Q: The target is a peptidoglycan-binding protein from Bacteroidota: MISSSQKSKIIQIINVFETGTKEGKYDLIATYPDGKNGSRQITYGRSQTTEQGNLKALIEKYIANKGAFAGEFKIYLPKIGKTPLVDEAAFKNLLKKAAKQDPVMRKSQDDFFDVLYYQPAFHFFEKNKFTKALSLLVIYDSYIHSGSVPAFIREKFAENVPVNGGDEKKWIKKYTEARHEWLTNHSKQLLRKTNYRTKCFLEQIAVSNWDLSKPVNANGTTV

The starting minibinder is: VKPDQDYENPEELERLLFQFDARFPELAARGETDLFSDDTDDEVIQVWYVFLRQWRAYMHMLQ

Here is the predicted structure of the unmutated complex.
């Protein structure tokens, strides 16, 4: 029973966590040497798809969705992931234009991100009989940032998930506290800097914002 | 389908972490929260964006 407005608010909070804005950065291009053998590659959009990874699949989805620039992207499609495009200004400009001008590109990126992260998080949420919007946000962020609800965090507390007779609010509080402790005490400095995510959730738990109807301070941005 | 990562070398993630701290020492000197604001440079956001993607790909590999 998560409303469309609750899902939209969850997405805006995640967008702040990932790129500092509620709207998300659909036209963002980074050209960083994080590819195979230290090669430079494109990382693109809210979907966070890379030239050597899922960018081709994203563009295939955009074309299948009848995007306005589908014909132009078809010219590049054989090269994506095969021949470097990181220095091709025309291709990078086409990516930015599609994201800025075509809602189909923004939806294609959203659908791609949802398949990777939202669907498995929502499956966990439903399977374990969670019901609250804040619970979904906590679980979804865990899938985005950590790939799952990690066993080594889950082992830190005894409360059962609701499907097994546990209290939903207590479970979410205990999980968030354990995850916050893990991030805050992490040996890697940059991971410690990500504890703004769990700090946000602890603040919402403290004010009982379980339906997310109250304003949320997401790392200094009100959502 | 898995997060974008054709990344065979965990040491590259360590180099990215080191590059972030070296490149943005004022952010490295800030507290452990409030990394972003309305005034955050786009270049900082781009590096953070790549870091988060790299980290989540690594976490999925550990599953």
């Amino acid at each position: 029973m998560i409303s469309s407005s609750q899902k939209s608010k969850i997405i805006q909070i995640i967008n702040v966590f990932e790129t500092g804005t509620k709207e998300g950065k659909y036209d963002l291009i980074a050209t960083y040497p994080d590819g195979k053998n230290g090669s430079r590659q494109i990382t693109y959009g809210r979907s966070q798809t890379t030239e050597q990874g899922n960018l081709k699949a994203l563009i295939e989805k955009y074309i299948a969705n009848k995007g306005a620039f589908a014909g132009e992207f078809k010219i590049y499609l054989p090269k994506i992931g095969k021949t470097p495009l990181v220095d091709e200004a025309a291709f990078k400009n086409l990516l930015k234009k599609a994201a800025k001008q075509d809602p189909v590109m923004r939806k294609s990126q959203d659908d791609f991100f949802d398949v990777l992260y939202y669907q498995p998080a929502f499956h966990f949420f439903e399977k374990n009989k969670f019901t609250k919007a804040l619970s979904l946000l906590v679980i979804y962020d865990s899938y985005i940032h950590s790939g799952s609800v990690p066993a080594f965090i889950r082992e830190k507390f005894a409360e059962n998930v609701p499907v097994n007779g546990g209290d939903e609010k207590k479970w979410i509080k205990k999980y968030t506290e354990a995850r916050h402790e893990w991030l805050t005490n992490h040996s890697k400095q940059l991971l410690r800097k990500t504890n703004y995510r769990t700090k946000c959730f602890l603040e919402q738990i403290a004010v009982s914002n379980w339906d997310l109807s109250k304003p949320v301070n997401a790392n200094g941005t009100t959502v | 389908v898995k997060p974008d990562q054709d990344y065979e070398n965990p040491e590259e993630l360590e180099r990215l972490l080191f590059q972030f701290d070296a490149r943005f020492p004022e952010l490295a000197a800030r507290g452990e929260t409030d990394l972003f604001s309305d005034d955050t440079d786009d270049e900082v956001i781009q590096v953070w964006y790549v870091f988060l993607r790299q980290w989540r790909a690594y976490m999925h590999m550990l599953q």

A: Every verdict on binding here comes from a prediction, and the structures too are computed rather than measured.

Q: The first trial is K2→M + D42→G + R53→E. Binder R53 forms a salt bridge with target D34, K2's backbone hydrogen-bonds to target N54, and D42 grazes target K25. Is binding impaired?

A: Yes, severely, in the prediction, and no reliable pose emerges. Glutamate at 53 would plausibly repel target D34, though the other substitutions may contribute.

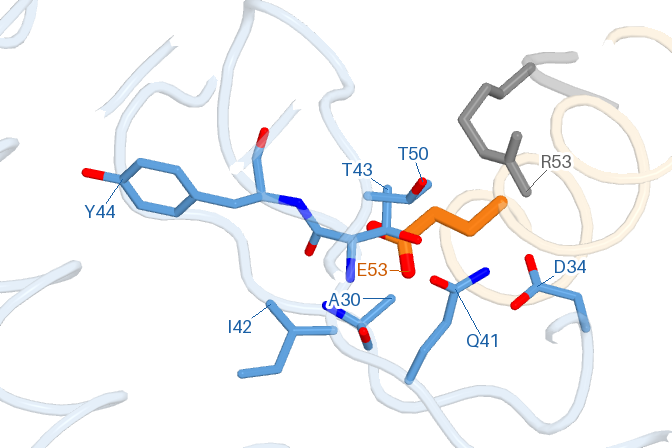
R53→E on the earlier pose near target D34 and T50, with the old side chain gray, the new orange and target residues blue. Dashes in these pictures mark polar contacts in a single prediction; the description keeps to bonds found in a majority of the models.

Q: Should I prioritize F18→D + W48→F? Binder F18 has no steady partner, while W48 lies against target K193, T194 and Y196, hydrogen-bonding to the last.

A: Yes, predicted binding rises sharply, making this the current lead. D18 forms a salt bridge with target K188, and F48 still meets target T194 and Y196. The added charge pair may help, as may the smaller ring.

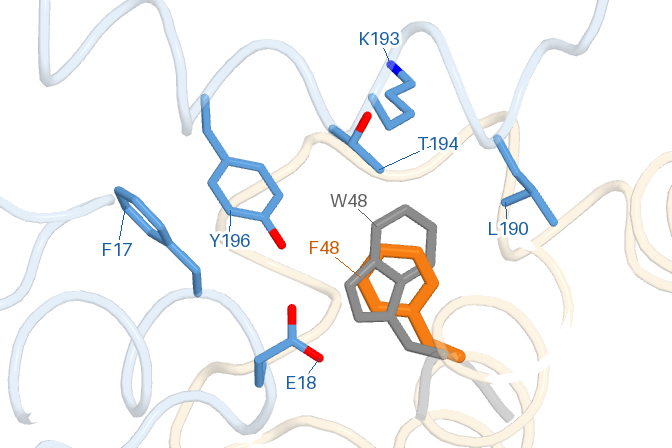
W48→F beside target K193, T194 and Y196.

Q: Binder D4 hydrogen-bonds to target T50 and N54, V50 touches target Y32 and D34, and M59 meets target S146 and W182. In which direction does D4→L + V50→K + M59→L push binding?

A: Steeply downward, by prediction, leaving no dependable pose. Leucine cannot make aspartate's side-chain hydrogen bonds, and lysine may fit poorly in valine's space, but the cause is unresolved.

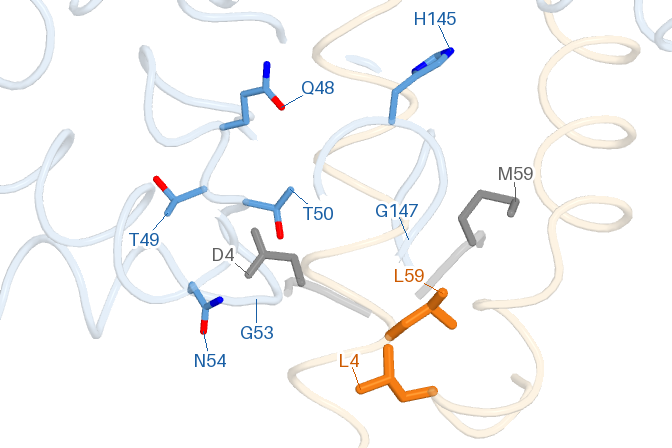
D4→L and M59→L on the earlier pose, with target T50, N54 and H145.

Q: Does F20→L + T40→P reduce affinity? Binder F20 rests on target Y32, and T40, in a loop, has no regular contact.

A: Yes, it greatly reduces predicted affinity, and the binder's placement becomes uncertain. Losing an aromatic ring or stiffening the loop could matter, but there are no contacts to judge by.

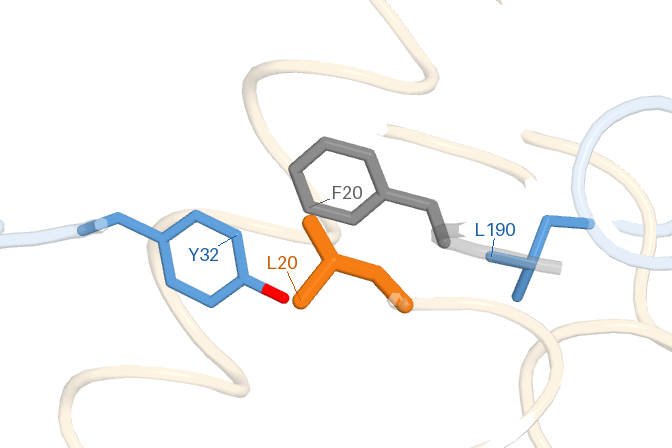
F20→L on the earlier pose near target Y32 and L190.

Q: Binder D6 hydrogen-bonds to target Q41 and T50, F36 covers target E18, T19 and G20, and Q63 hydrogen-bonds to target S148. Is D6→E + F36→Y + Q63→H better, worse or a tie?

A: Worse, as modelled. Y36 adds a hydrogen bond to the backbone of target E18, but E6 holds nothing steadily and H63 leans on target F152. The lost polar contacts may outweigh the gain.

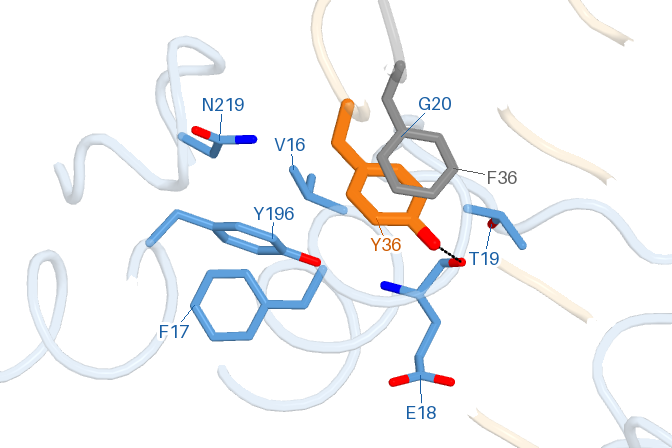
F36→Y among target E18, T19, G20 and Y196.

Q: Is binding diminished with T40→P + Q54→L? Binder T40 lacks a steady partner, while Q54, in the second helix, hydrogen-bonds to target D34's backbone and side chain.

A: Yes, predicted binding is greatly diminished, with no trustworthy pose. Leucine cannot supply those bonds, which might matter in this background, but its effect is entangled with the proline's.

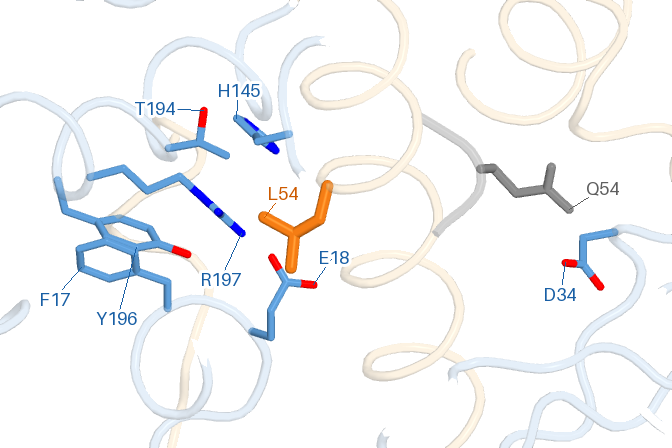
Q54→L on the earlier pose, with target D34 and H145.

Q: Binder D42 has no stable contact, R53 lies against target Q48 and T50, and H60 touches target Y117 and G147 and hydrogen-bonds to target Y143's backbone. Is binding impaired by D42→S + R53→M + H60→F?

A: Yes, heavily, in the model, which finds no convincing pose. Two polar interface residues turn hydrophobic, perhaps leaving polar target groups without partners.

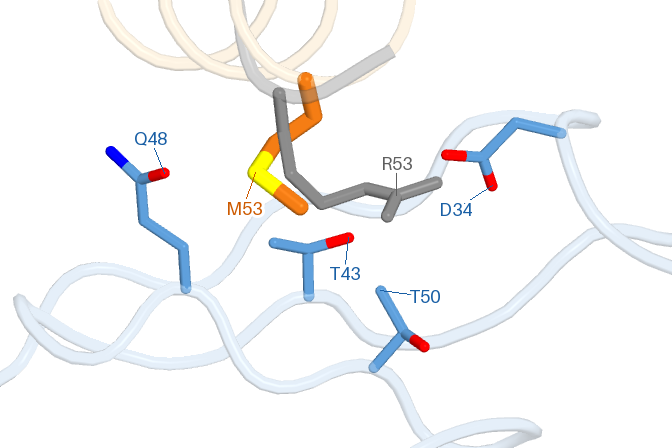
R53→M near target D34, Q48 and T50.

Q: Should I prioritize F20→L + P25→E + T40→P? Of these binder residues, only F20 has a steady contact, with target Y32.

A: Yes, computed binding rises, and this becomes the current lead. L20 keeps that contact, E25 brushes target Q189, and P40 stays free. The other two substitutions fare very badly without P25→E, so it makes the difference here. Removing a proline may steady the first helix, since the faint new contact explains little.

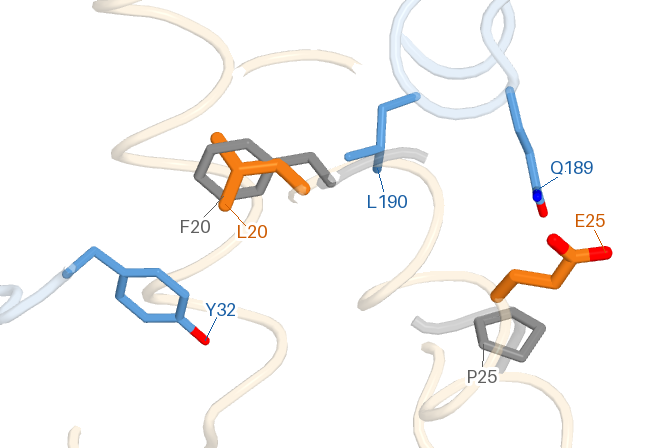
F20→L and P25→E with target Y32, Q189 and L190.

Q: Binder L16 touches target D34, F36 covers target T19, G20 and Y196, and F51 meets target K188, L190 and L191. Which way does L16→I + F36→L + F51→M push binding?

A: Far downward, in the prediction. I16 keeps its partner, but L36 trades target T19 and Y196 for N219, and M51 loses target K188. The aromatic rings probably cover these surfaces better, though neither is tested alone.

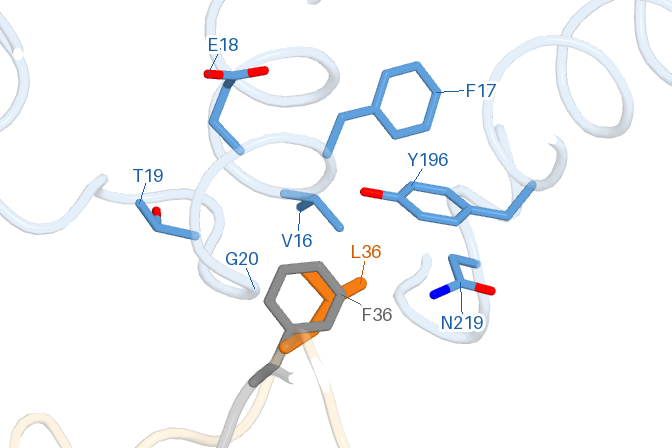
F36→L near target G20, Y196 and N219.

Q: Does D4→E + W55→Y + R56→N reduce affinity? Binder D4 hydrogen-bonds to target T50 and N54, W55 to target H145's backbone, and R56 forms a salt bridge with target E18.

A: No, predicted affinity is about the same, so the current lead stays. E4 keeps the bonds, Y55 loses its bond but still lies against target H145, W182 and L191, and N56 bonds to the backbone of target Y143 and I144. The salt bridge appears dispensable, perhaps because arginine also sits near the positive target R197.

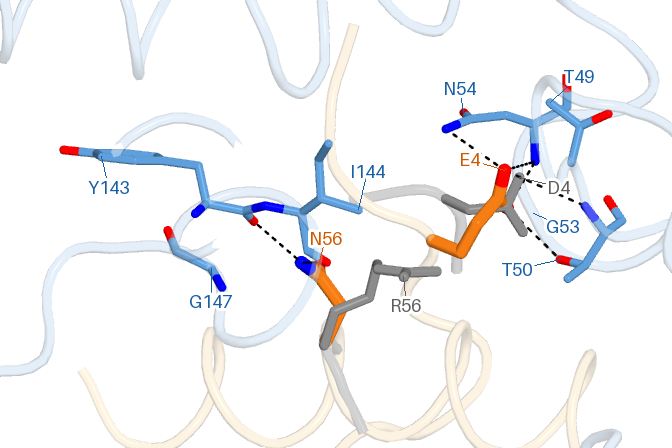
D4→E and R56→N with target T50, N54, Y143 and I144.

Q: Binder L20 touches target Y32, and L52 skims target E18, T194 and R197. Y49 nestles against target L28, A30, T43 and Q48, bonding to the backbone of target Y44 and G45. How would you tag L20→A + Y49→R + L52→M: better, worse or tie?

A: A predicted tie, so it is not carried forward. A20 only grazes target L190, R49 meets target Y32 near the like-charged K25, and M52 settles against target H145 and T194. Methionine's packing may offset the losses.

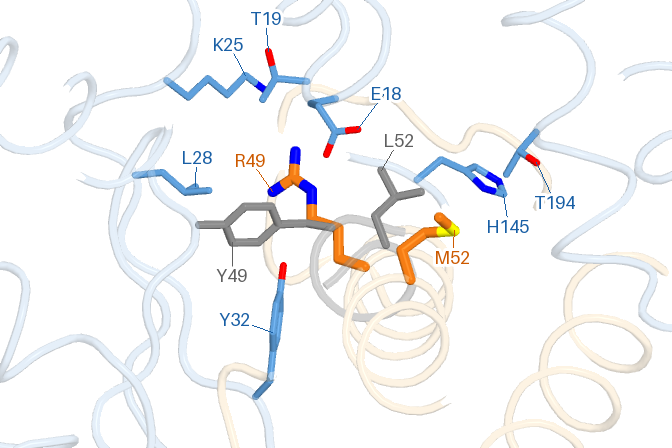
Y49→R and L52→M with target K25, Y32, H145 and T194.

Q: Is binding diminished in D4→Y + V47→Y + R56→W? Binder D4 bonds to target T50 and N54, V47 brushes target Y32 and L190, and R56 pairs with target E18.

A: Yes, modelled binding is diminished. Y4 finds no steady partner, although Y47 reaches target Y32 and W56 spreads over target L116, Y117 and I144. Binder E14 and R53 also lose their salt bridges, suggesting the bulky rings shift the fit.

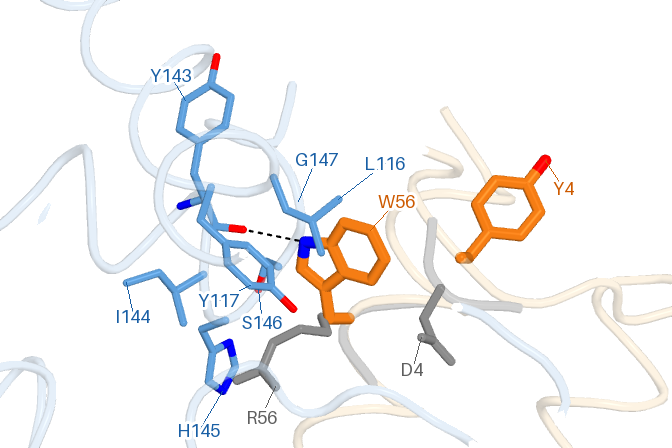
R56→W and D4→Y, with target L116, Y117 and I144.

Q: Binder L35 touches target K193, F48 target T194, and F51 target K188, L190 and L191. Is binding impaired by L35→I + F48→L + F51→M?

A: Yes, badly, according to the prediction. I35 and L48 make only glancing contacts, and M51 again loses target K188. Both variants containing F51→M fall far, which casts suspicion on it, but each also removes another phenylalanine.

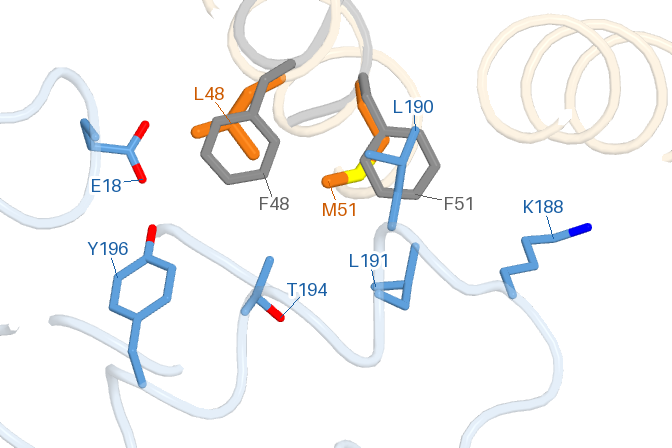
F51→M and F48→L beside target L190, L191 and T194.

Q: Should I prioritize L35→A + Q46→N + Y49→L? Binder L35 meets target K193, Q46 meets target A30, and Y49 occupies the site around target L28 and T43.

A: No, deprioritize it, as expected binding falls. A35 and N46 scarcely reach their partners, and L49 retains only target L28. Shrinking all three probably leaves the interface underfilled.

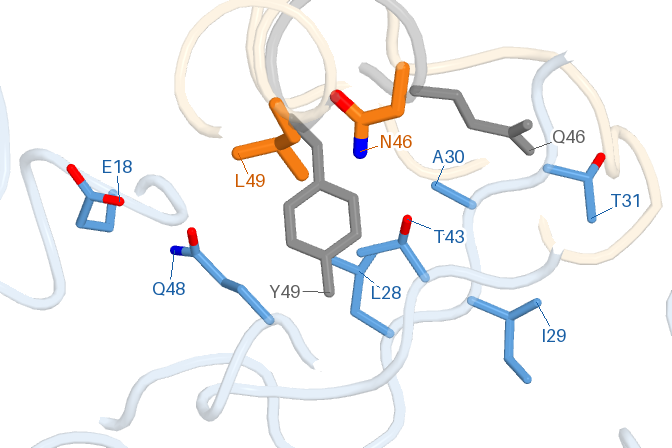
Y49→L and Q46→N near target L28, A30 and T43.

Q: In which direction does D4→L + L35→F push binding? Binder D4 bonds to target T50 and N54, and L35 rests on target K193.

A: Nowhere much in the prediction, so the current lead stands. L4 makes no lasting contact, while F35 touches target L190 as well as K193. Either the ring compensates, or aspartate's bonds matter less than they appear to.

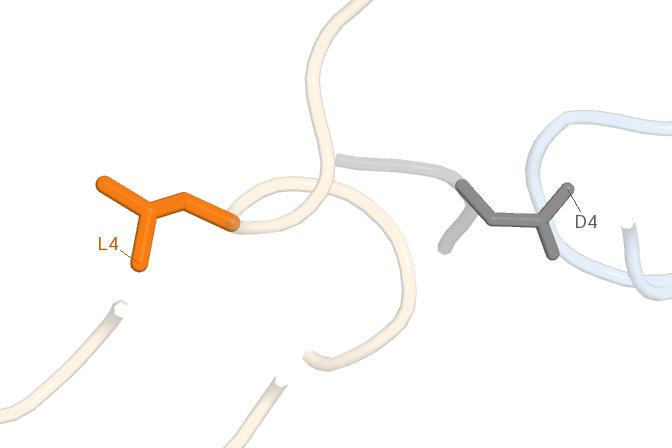
D4→L, with the old binder laid onto the new pose.

Q: Binder L20 touches target Y32, F36 covers target T19, G20 and Y196, and V47 skims target Y32 and L190. Does L20→Y + F36→K + V47→F reduce affinity?

A: Yes, computed affinity drops steeply. Y20 and F47 both lie against target Y32, but K36 leaves its patch and bonds to target N219's backbone. Losing the ring at 36 is a likely cause, though crowding from the added rings is possible.

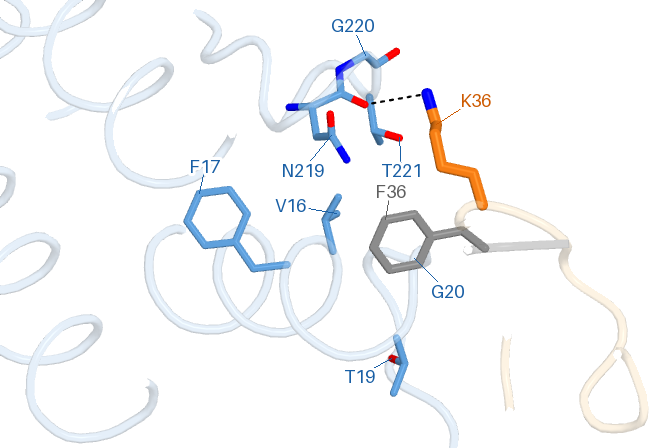
F36→K near target T19, G20 and N219.

Q: Binder Y49 bonds to the backbone of target Y44 and G45, Q54 bonds to target D34, and R56 pairs with target E18 near target R197. Is Y49→F + Q54→L + R56→V better, worse or a tie?

A: Better, as predicted, and it becomes the current lead. F49 fits against target L28, A30, T43 and G45 without the hydroxyl, L54 rests on target D34, and V56 touches only lightly. Binder V1 gains a backbone hydrogen bond with target G147. Removing arginine may ease repulsion and make room for the binder's N-terminus, but no substitution earns the credit alone.

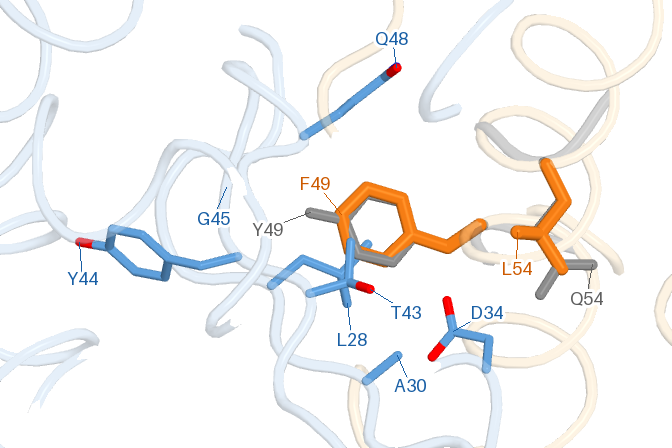
Y49→F and Q54→L with target L28, A30, D34 and T43.

Q: Which design ranks highest overall?

A: That last one, with predicted binding far above the start. It carries F18→D + F20→L + P25→E + T40→P + W48→F + Y49→F + Q54→L + R56→V, giving: VKPDQDYENPEELERLLDQLDARFEELAARGETDLFSDDPDDEVIQVFFVFLRLWVAYMHMLQ

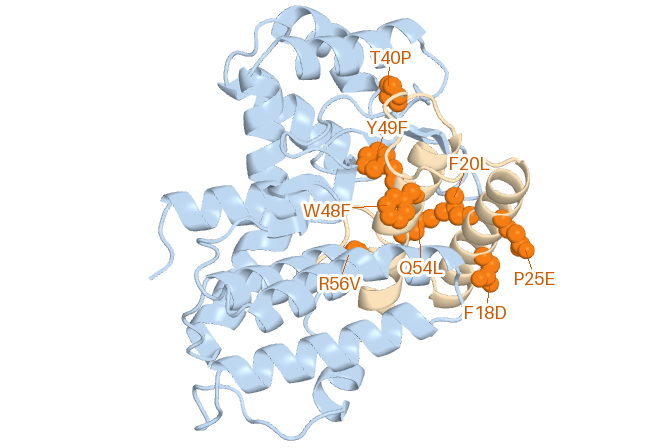
The final complex, with the target pale blue, the binder pale orange and side chains that differ from the start as orange spheres.

Q: What does this target want from a binder?

A: The predictions favor a largely aromatic face. Binder F36 covers target T19, G20 and Y196, F48 meets target T194, F49 sits by target L28 and T43, and F51 lies on target L190 and L191. Binder W55 and M59 both engage target W182.

Around that face they favor complementary charges, with binder E14 and D18 beside target K188, and binder R53 beside target D34. Glutamate is preferred to proline at binder position 25, at least alongside L20 and P40. Positions 4 and 56 appear more forgiving than their starting hydrogen bonds suggest.

The predictions argue against replacing R53, removing the rings at 36, 48 and 51, or adding several bulky rings at once. Those warnings come from combined substitutions, and a change found in a poor variant can still belong in a good one.